Researcher: What surface does the binder cover on the N-terminal domain of NifU, an iron-sulfur cluster assembly protein from Campylobacterota?

Modeller: A mostly helical face, with hydrophobic side chains bordered by charged ones. All structures and binding outcomes here are computed, not measured.

Researcher: The target sequence is MENTLNQEIIEHLMHPKNYGPLENPTGVGVGHSEESGEFVIFYLSCEAETLNGVGYATNGCHDTVVLGSMFTEMIKGETLSYAAAAAEKLREKVAQGPAKQQACAQMVLTAFEAAQINQRHRHEGSDEELHAIEIDMKCEVEG

The starting minibinder is KLSAKQWLELADAVVDELIKQGISNPSIIVFIYKEFSKAAKKGADPEVIKEFFSEYLSPETIKKILKKINQ

How do they meet?

Modeller: The binder's second helix lies across target Leu67, Met70, Met74 and Leu90. Its first helix meets target Lys89 and Lys93, while its third covers target Leu5. Each variant is compared with the template, the best design so far.

Researcher: What does S24Y do? Binder Ser24, in a loop, hydrogen-bonds to target Gln101.

Modeller: Predicted affinity rises sharply, and this becomes the template. Tyr24 hydrogen-bonds to the backbone of target Val94 and rests against Val94, Gly97, Pro98 and Gln101. The ring probably covers surface that serine cannot reach.

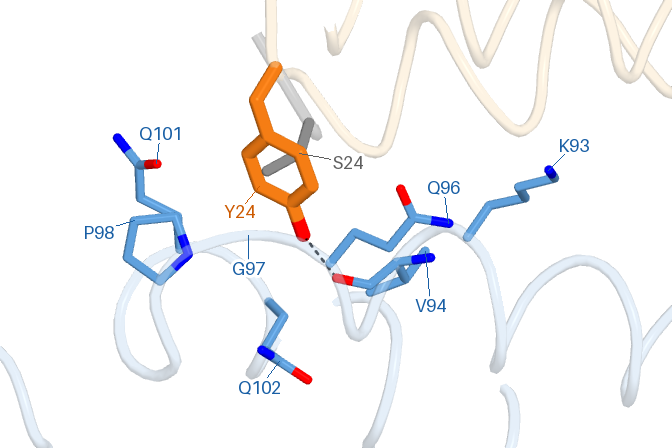
S24Y near target Val94, Gly97, Pro98 and Gln101, with the old side chain gray, the new one orange and target residues blue. Dashes in these pictures mark polar contacts in a single prediction; the discussion ignores those that don't recur across predictions.

Researcher: And F31A, in the second helix? Binder Phe31 lies against target Leu5, Glu8 and Met70.

Modeller: It is predicted to stabilize the complex and is carried forward. Ala31 only grazes those residues, while binder Leu8 gains contact with target Tyr82 and Lys89. Perhaps the bulky ring keeps the binder from settling.

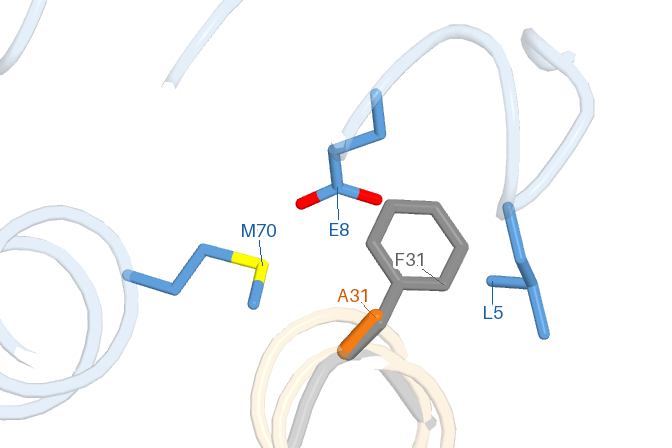
F31A beside target Leu5, Glu8 and Met70.

Researcher: What about P26N? Binder Pro26 opens the second helix, brushing target Leu67, Val94, Gln101, Gln102 and Ala105.

Modeller: The predicted effect is strongly negative. Asn26 touches target Val94 and hydrogen-bonds to the Gln101 backbone, which doesn't explain the loss. Proline's rigidity may help shape the start of the helix.

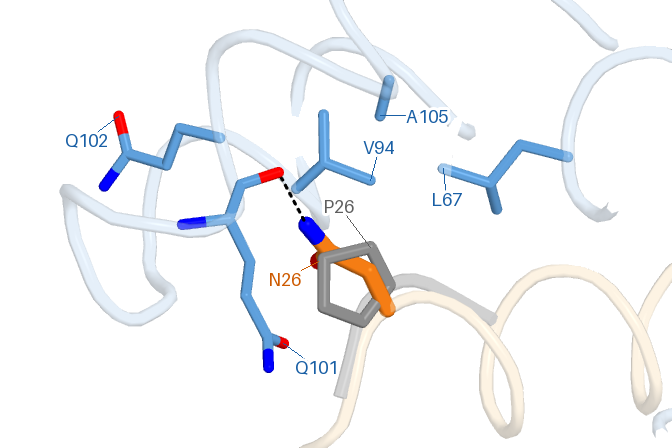
P26N among target Leu67, Val94, Gln101, Gln102 and Ala105.

Researcher: How does A4K+K41R fare? Binder Ala4 touches target Tyr82, and binder Lys41 forms a salt bridge with target Glu78.

Modeller: Predicted affinity rises, so both join the template. Arg41 retains the bridge, and Lys4 also pairs with target Glu78 while still touching Tyr82. Extra positive charge plausibly suits this acidic spot, though neither substitution can be credited alone.

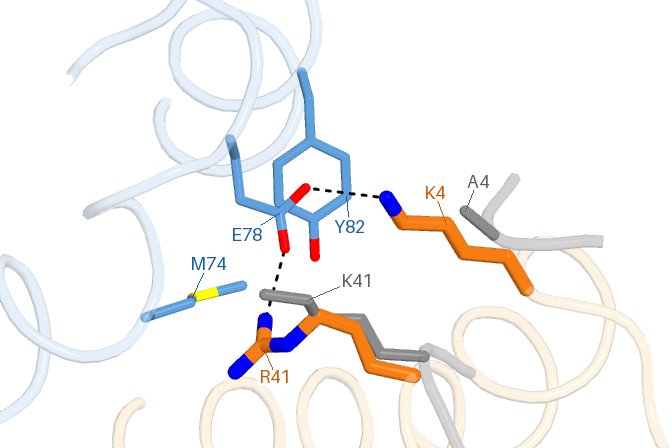
A4K+K41R near target Met74, Glu78 and Tyr82.

Researcher: Binder Ile28 leans on target Leu5. What happens with I28Q?

Modeller: It is predicted to destabilize the complex considerably. Gln28 reaches target Leu5 and Ile9, but their hydrocarbon side chains offer its amide no hydrogen bonds, a likely cost. Binder Lys4 also loses its bridge to target Glu78.

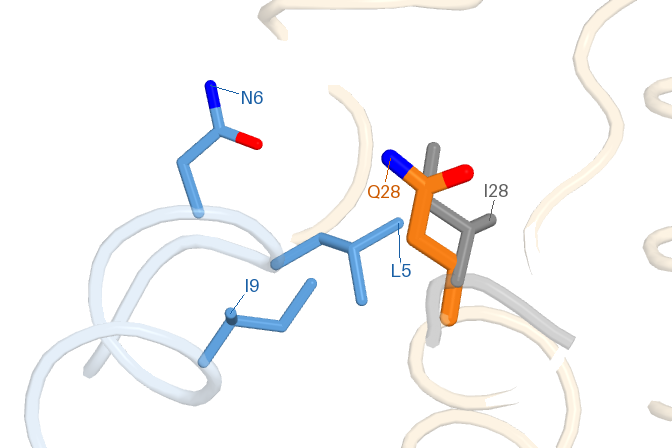
I28Q beside target Leu5, Asn6 and Ile9.

Researcher: And R41E, where binder Arg41 pairs with target Glu78?

Modeller: Predicted affinity falls steeply. Glu41 puts a negative charge close to target Glu78, and the bridge from binder Lys4 disappears too. Repulsion replacing attraction is the probable cause.

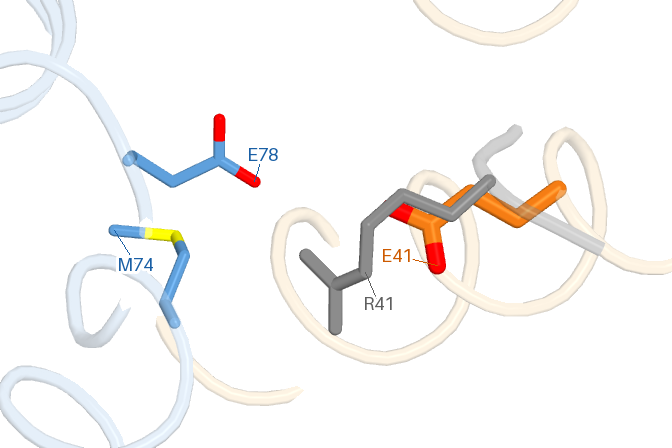
R41E near target Met74 and Glu78.

Researcher: What of S27L+A39L? In the second helix, binder Ser27 contacts target Ile9, and binder Ala39 just grazes target Met1.

Modeller: Predicted affinity is essentially unchanged, so the template stays. Leu27 lies against target Asp63, Val66 and Leu67, while Leu39 finds no lasting contact. The substitutions could both be neutral, or could offset each other.

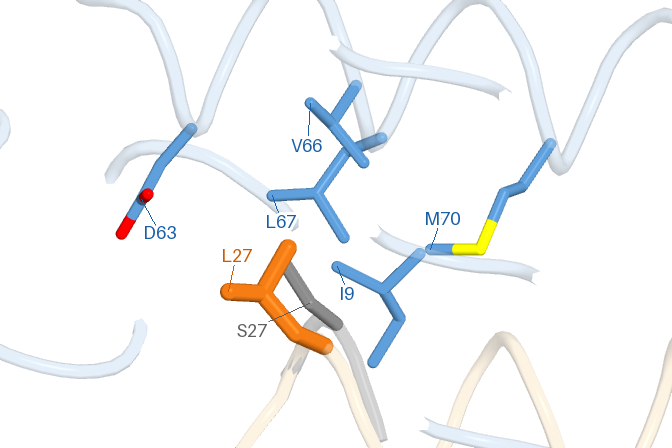
S27L, from S27L+A39L, among target Ile9, Asp63, Val66, Leu67 and Met70.

Researcher: Then S27L alone, starting again from binder Ser27 against target Ile9?

Modeller: The predicted effect is neutral. Leu27 keeps target Ile9 and adds Asp63, Val66 and Leu67, so wider contact need not bring a gain. This suggests A39L matters little as well.

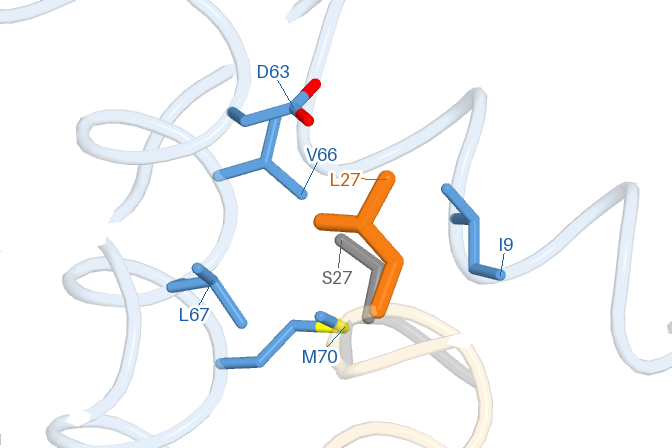
S27L with target Ile9, Asp63, Val66, Leu67 and Met70.

Researcher: Binder Tyr33 sits among target Met74, Lys89, Leu90 and Lys93. What does Y33A do?

Modeller: It is predicted to destabilize the complex severely. No reliable binding arrangement emerges, so new contacts cannot be described. The ring likely anchors the helix, filling space between hydrophobic side chains and lysine stems that alanine leaves empty.

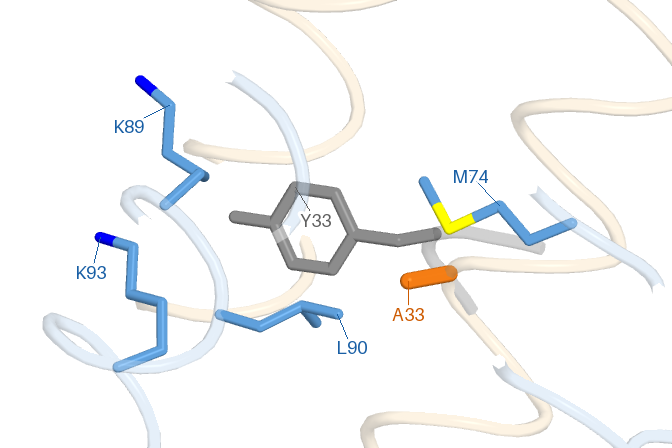
Y33A laid onto the template's pose, with target Met74, Lys89, Leu90 and Lys93.

Researcher: And A39G, at the binder alanine that skims target Met1?

Modeller: There is a large fall in predicted affinity. Gly39 has no persistent target contact, and binder Tyr24 loses its hold on target Val94. Since leucine seems tolerated without contact, glycine's flexibility probably weakens the helix itself.

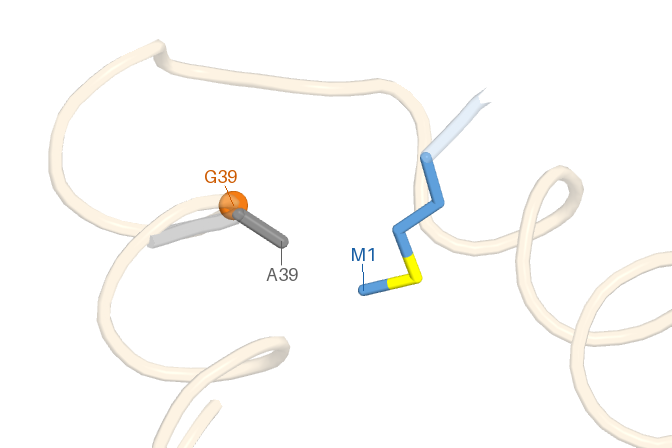
A39G near target Met1.

Researcher: What about P26I+S37I? Binder Pro26 now rests on target Val94, and binder Ser37 hydrogen-bonds to target Tyr82.

Modeller: The predicted effect is negative. Ile26 contacts target Leu67, Val94 and Gln101, with a backbone hydrogen bond to Gln101. Ile37 trades its predecessor's hydrogen bond for packing against target Met74 and Tyr82. Losing proline may be responsible, but this variant cannot separate the two.

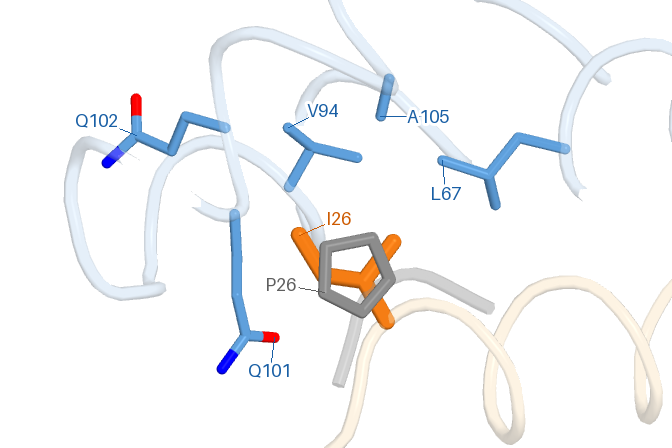
P26I, from P26I+S37I, among target Leu67, Val94, Gln101, Gln102 and Ala105.

Researcher: What if S37I alone replaces that binder serine bonded to target Tyr82?

Modeller: Predicted affinity holds about level, and the template stays. Ile37 meets target Met74, perhaps compensating for the lost hydrogen bond. That points to P26I as the likely liability in the pair.

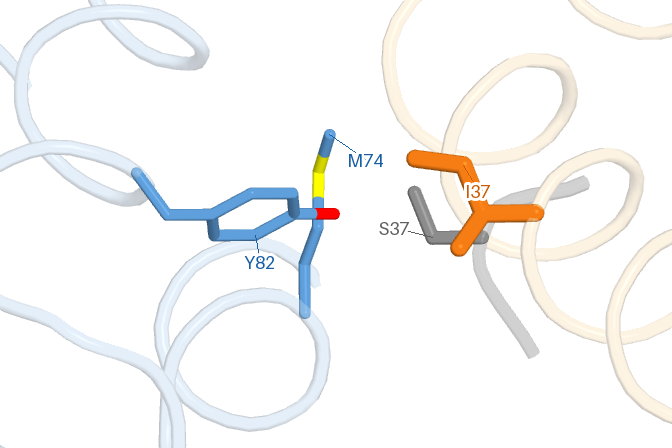
S37I beside target Met74 and Tyr82.

Researcher: Binder Lys34 forms salt bridges with target Glu8 and Glu73 and touches His12, Met70 and Met74. How does K34L fare?

Modeller: It is predicted neither to stabilize nor to destabilize the complex appreciably, and is not kept. Leu34 loses the bridges but still lies against target Glu8, Met70, Glu73 and Met74. Hydrocarbon packing apparently serves about as well as charge here.

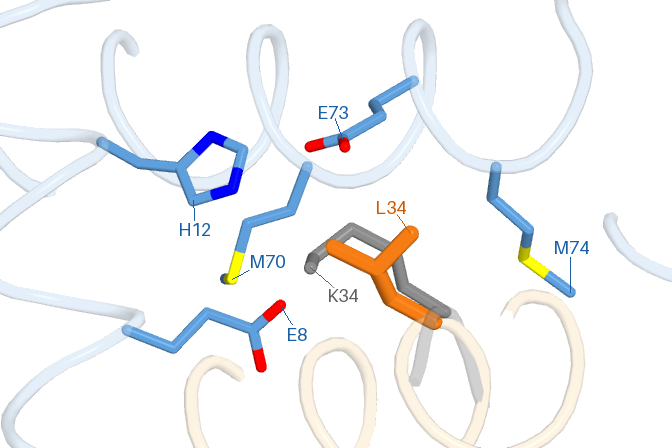
K34L among target Glu8, His12, Met70, Glu73 and Met74.

Researcher: And I28Q+Y33F? Binder Ile28 touches target Leu5, while binder Tyr33 contacts target Met74, Lys89, Leu90 and Lys93.

Modeller: The predicted effect is heavily negative. The binder shifts position, and neither new residue maintains contact with the target. I28Q is already costly alone, so this doesn't establish whether the tyrosine hydroxyl matters.

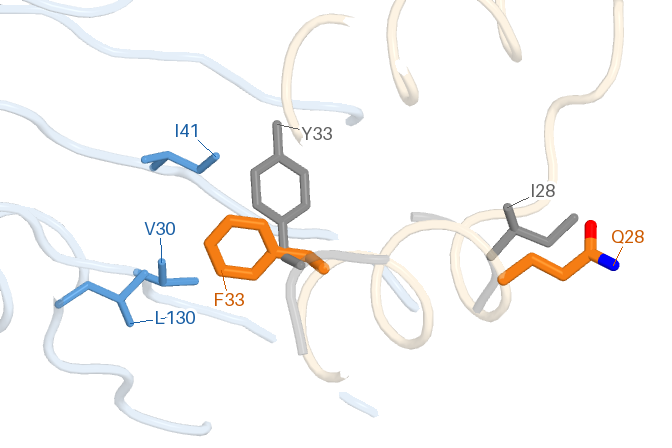
I28Q+Y33F, with the template laid onto the variant's pose and target Val30, Ile41 and Leu130 drawn.

Researcher: What comes of V30F+N70Q? Binder Val30 nestles against target Leu67, Met70, Phe71 and Leu90, while binder Asn70, in the fourth helix, has no regular target contact.

Modeller: Predicted affinity hardly moves, and neither is adopted. Phe30 keeps those contacts and extends to target Ala105 and Leu109, while Gln70 remains uninvolved. The hydrophobic patch seems to have room for a ring, with no evident benefit in this pairing.

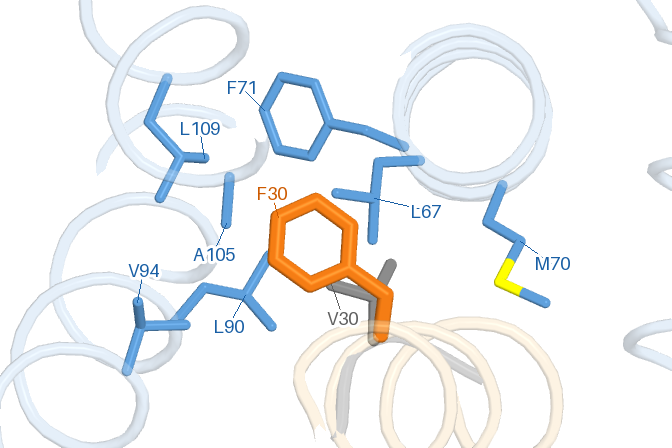
V30F, from V30F+N70Q, with target Leu67, Met70, Phe71, Leu90, Ala105 and Leu109.

Researcher: What does P26K do, replacing the binder proline against target Val94?

Modeller: It is predicted to destabilize the complex. Lys26 forms a salt bridge with target Asp63 and touches Leu67 and Cys104, but leaves Val94. The new charge pair presumably cannot make up for proline's backbone constraint.

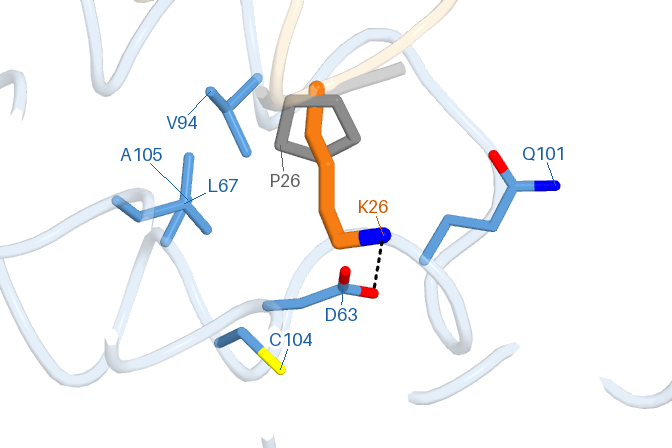
P26K near target Asp63, Leu67, Val94 and Cys104.

Researcher: And P26L, at that same binder contact with target Val94?

Modeller: Predicted affinity falls markedly. Leu26 touches target Leu67, Val94 and Gln101, and its backbone hydrogen-bonds to Gln101, yet binder Tyr24 lets go of target Val94. Polar, charged and hydrophobic replacements all fare worse, suggesting that proline's geometry counts for more than added contact.

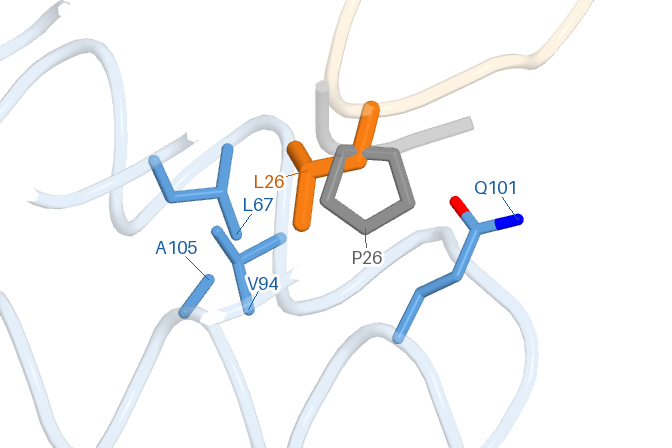
P26L among target Leu67, Val94, Gln101 and Ala105.

Researcher: Which design is best overall?

Modeller: The one carrying A4K+S24Y+F31A+K41R. Its interface is confidently modelled, and its predicted affinity is far above the starting design's.

Its sequence is KLSKKQWLELADAVVDELIKQGIYNPSIIVAIYKEFSKAARKGADPEVIKEFFSEYLSPETIKKILKKINQ

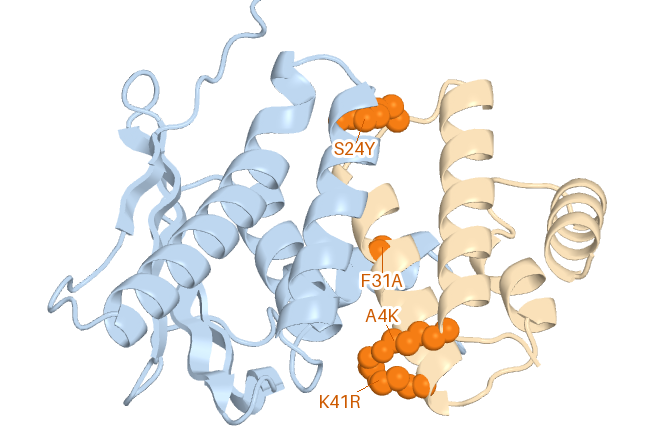
The whole final complex, with the target pale blue, the binder pale orange and side chains that differ from the start as orange spheres.

Researcher: So what does this target want from a binder?

Modeller: The predictions favor a hydrophobic second helix, with binder Ile28 on target Leu5, Val30 against target Leu67 and Met70, and Tyr33 between target Met74 and Lys93. They favor tyrosine at binder position 24 beside target Val94, proline at 26, a small side chain at 31, and positive charges at 4 and 41 facing target Glu78.

Binder Asp12 and Asp16 pair with target Lys89 and Lys93, and binder Phe52, Phe53 and Tyr56 cover target Leu5, though no variant probes them. Binder positions 27, 34 and 37 accept the aliphatic side chains tried, without predicted gain.

The predictions argue against replacing binder Pro26, and against glutamine at 28, alanine at 33, glycine at 39 or a negative charge at 41.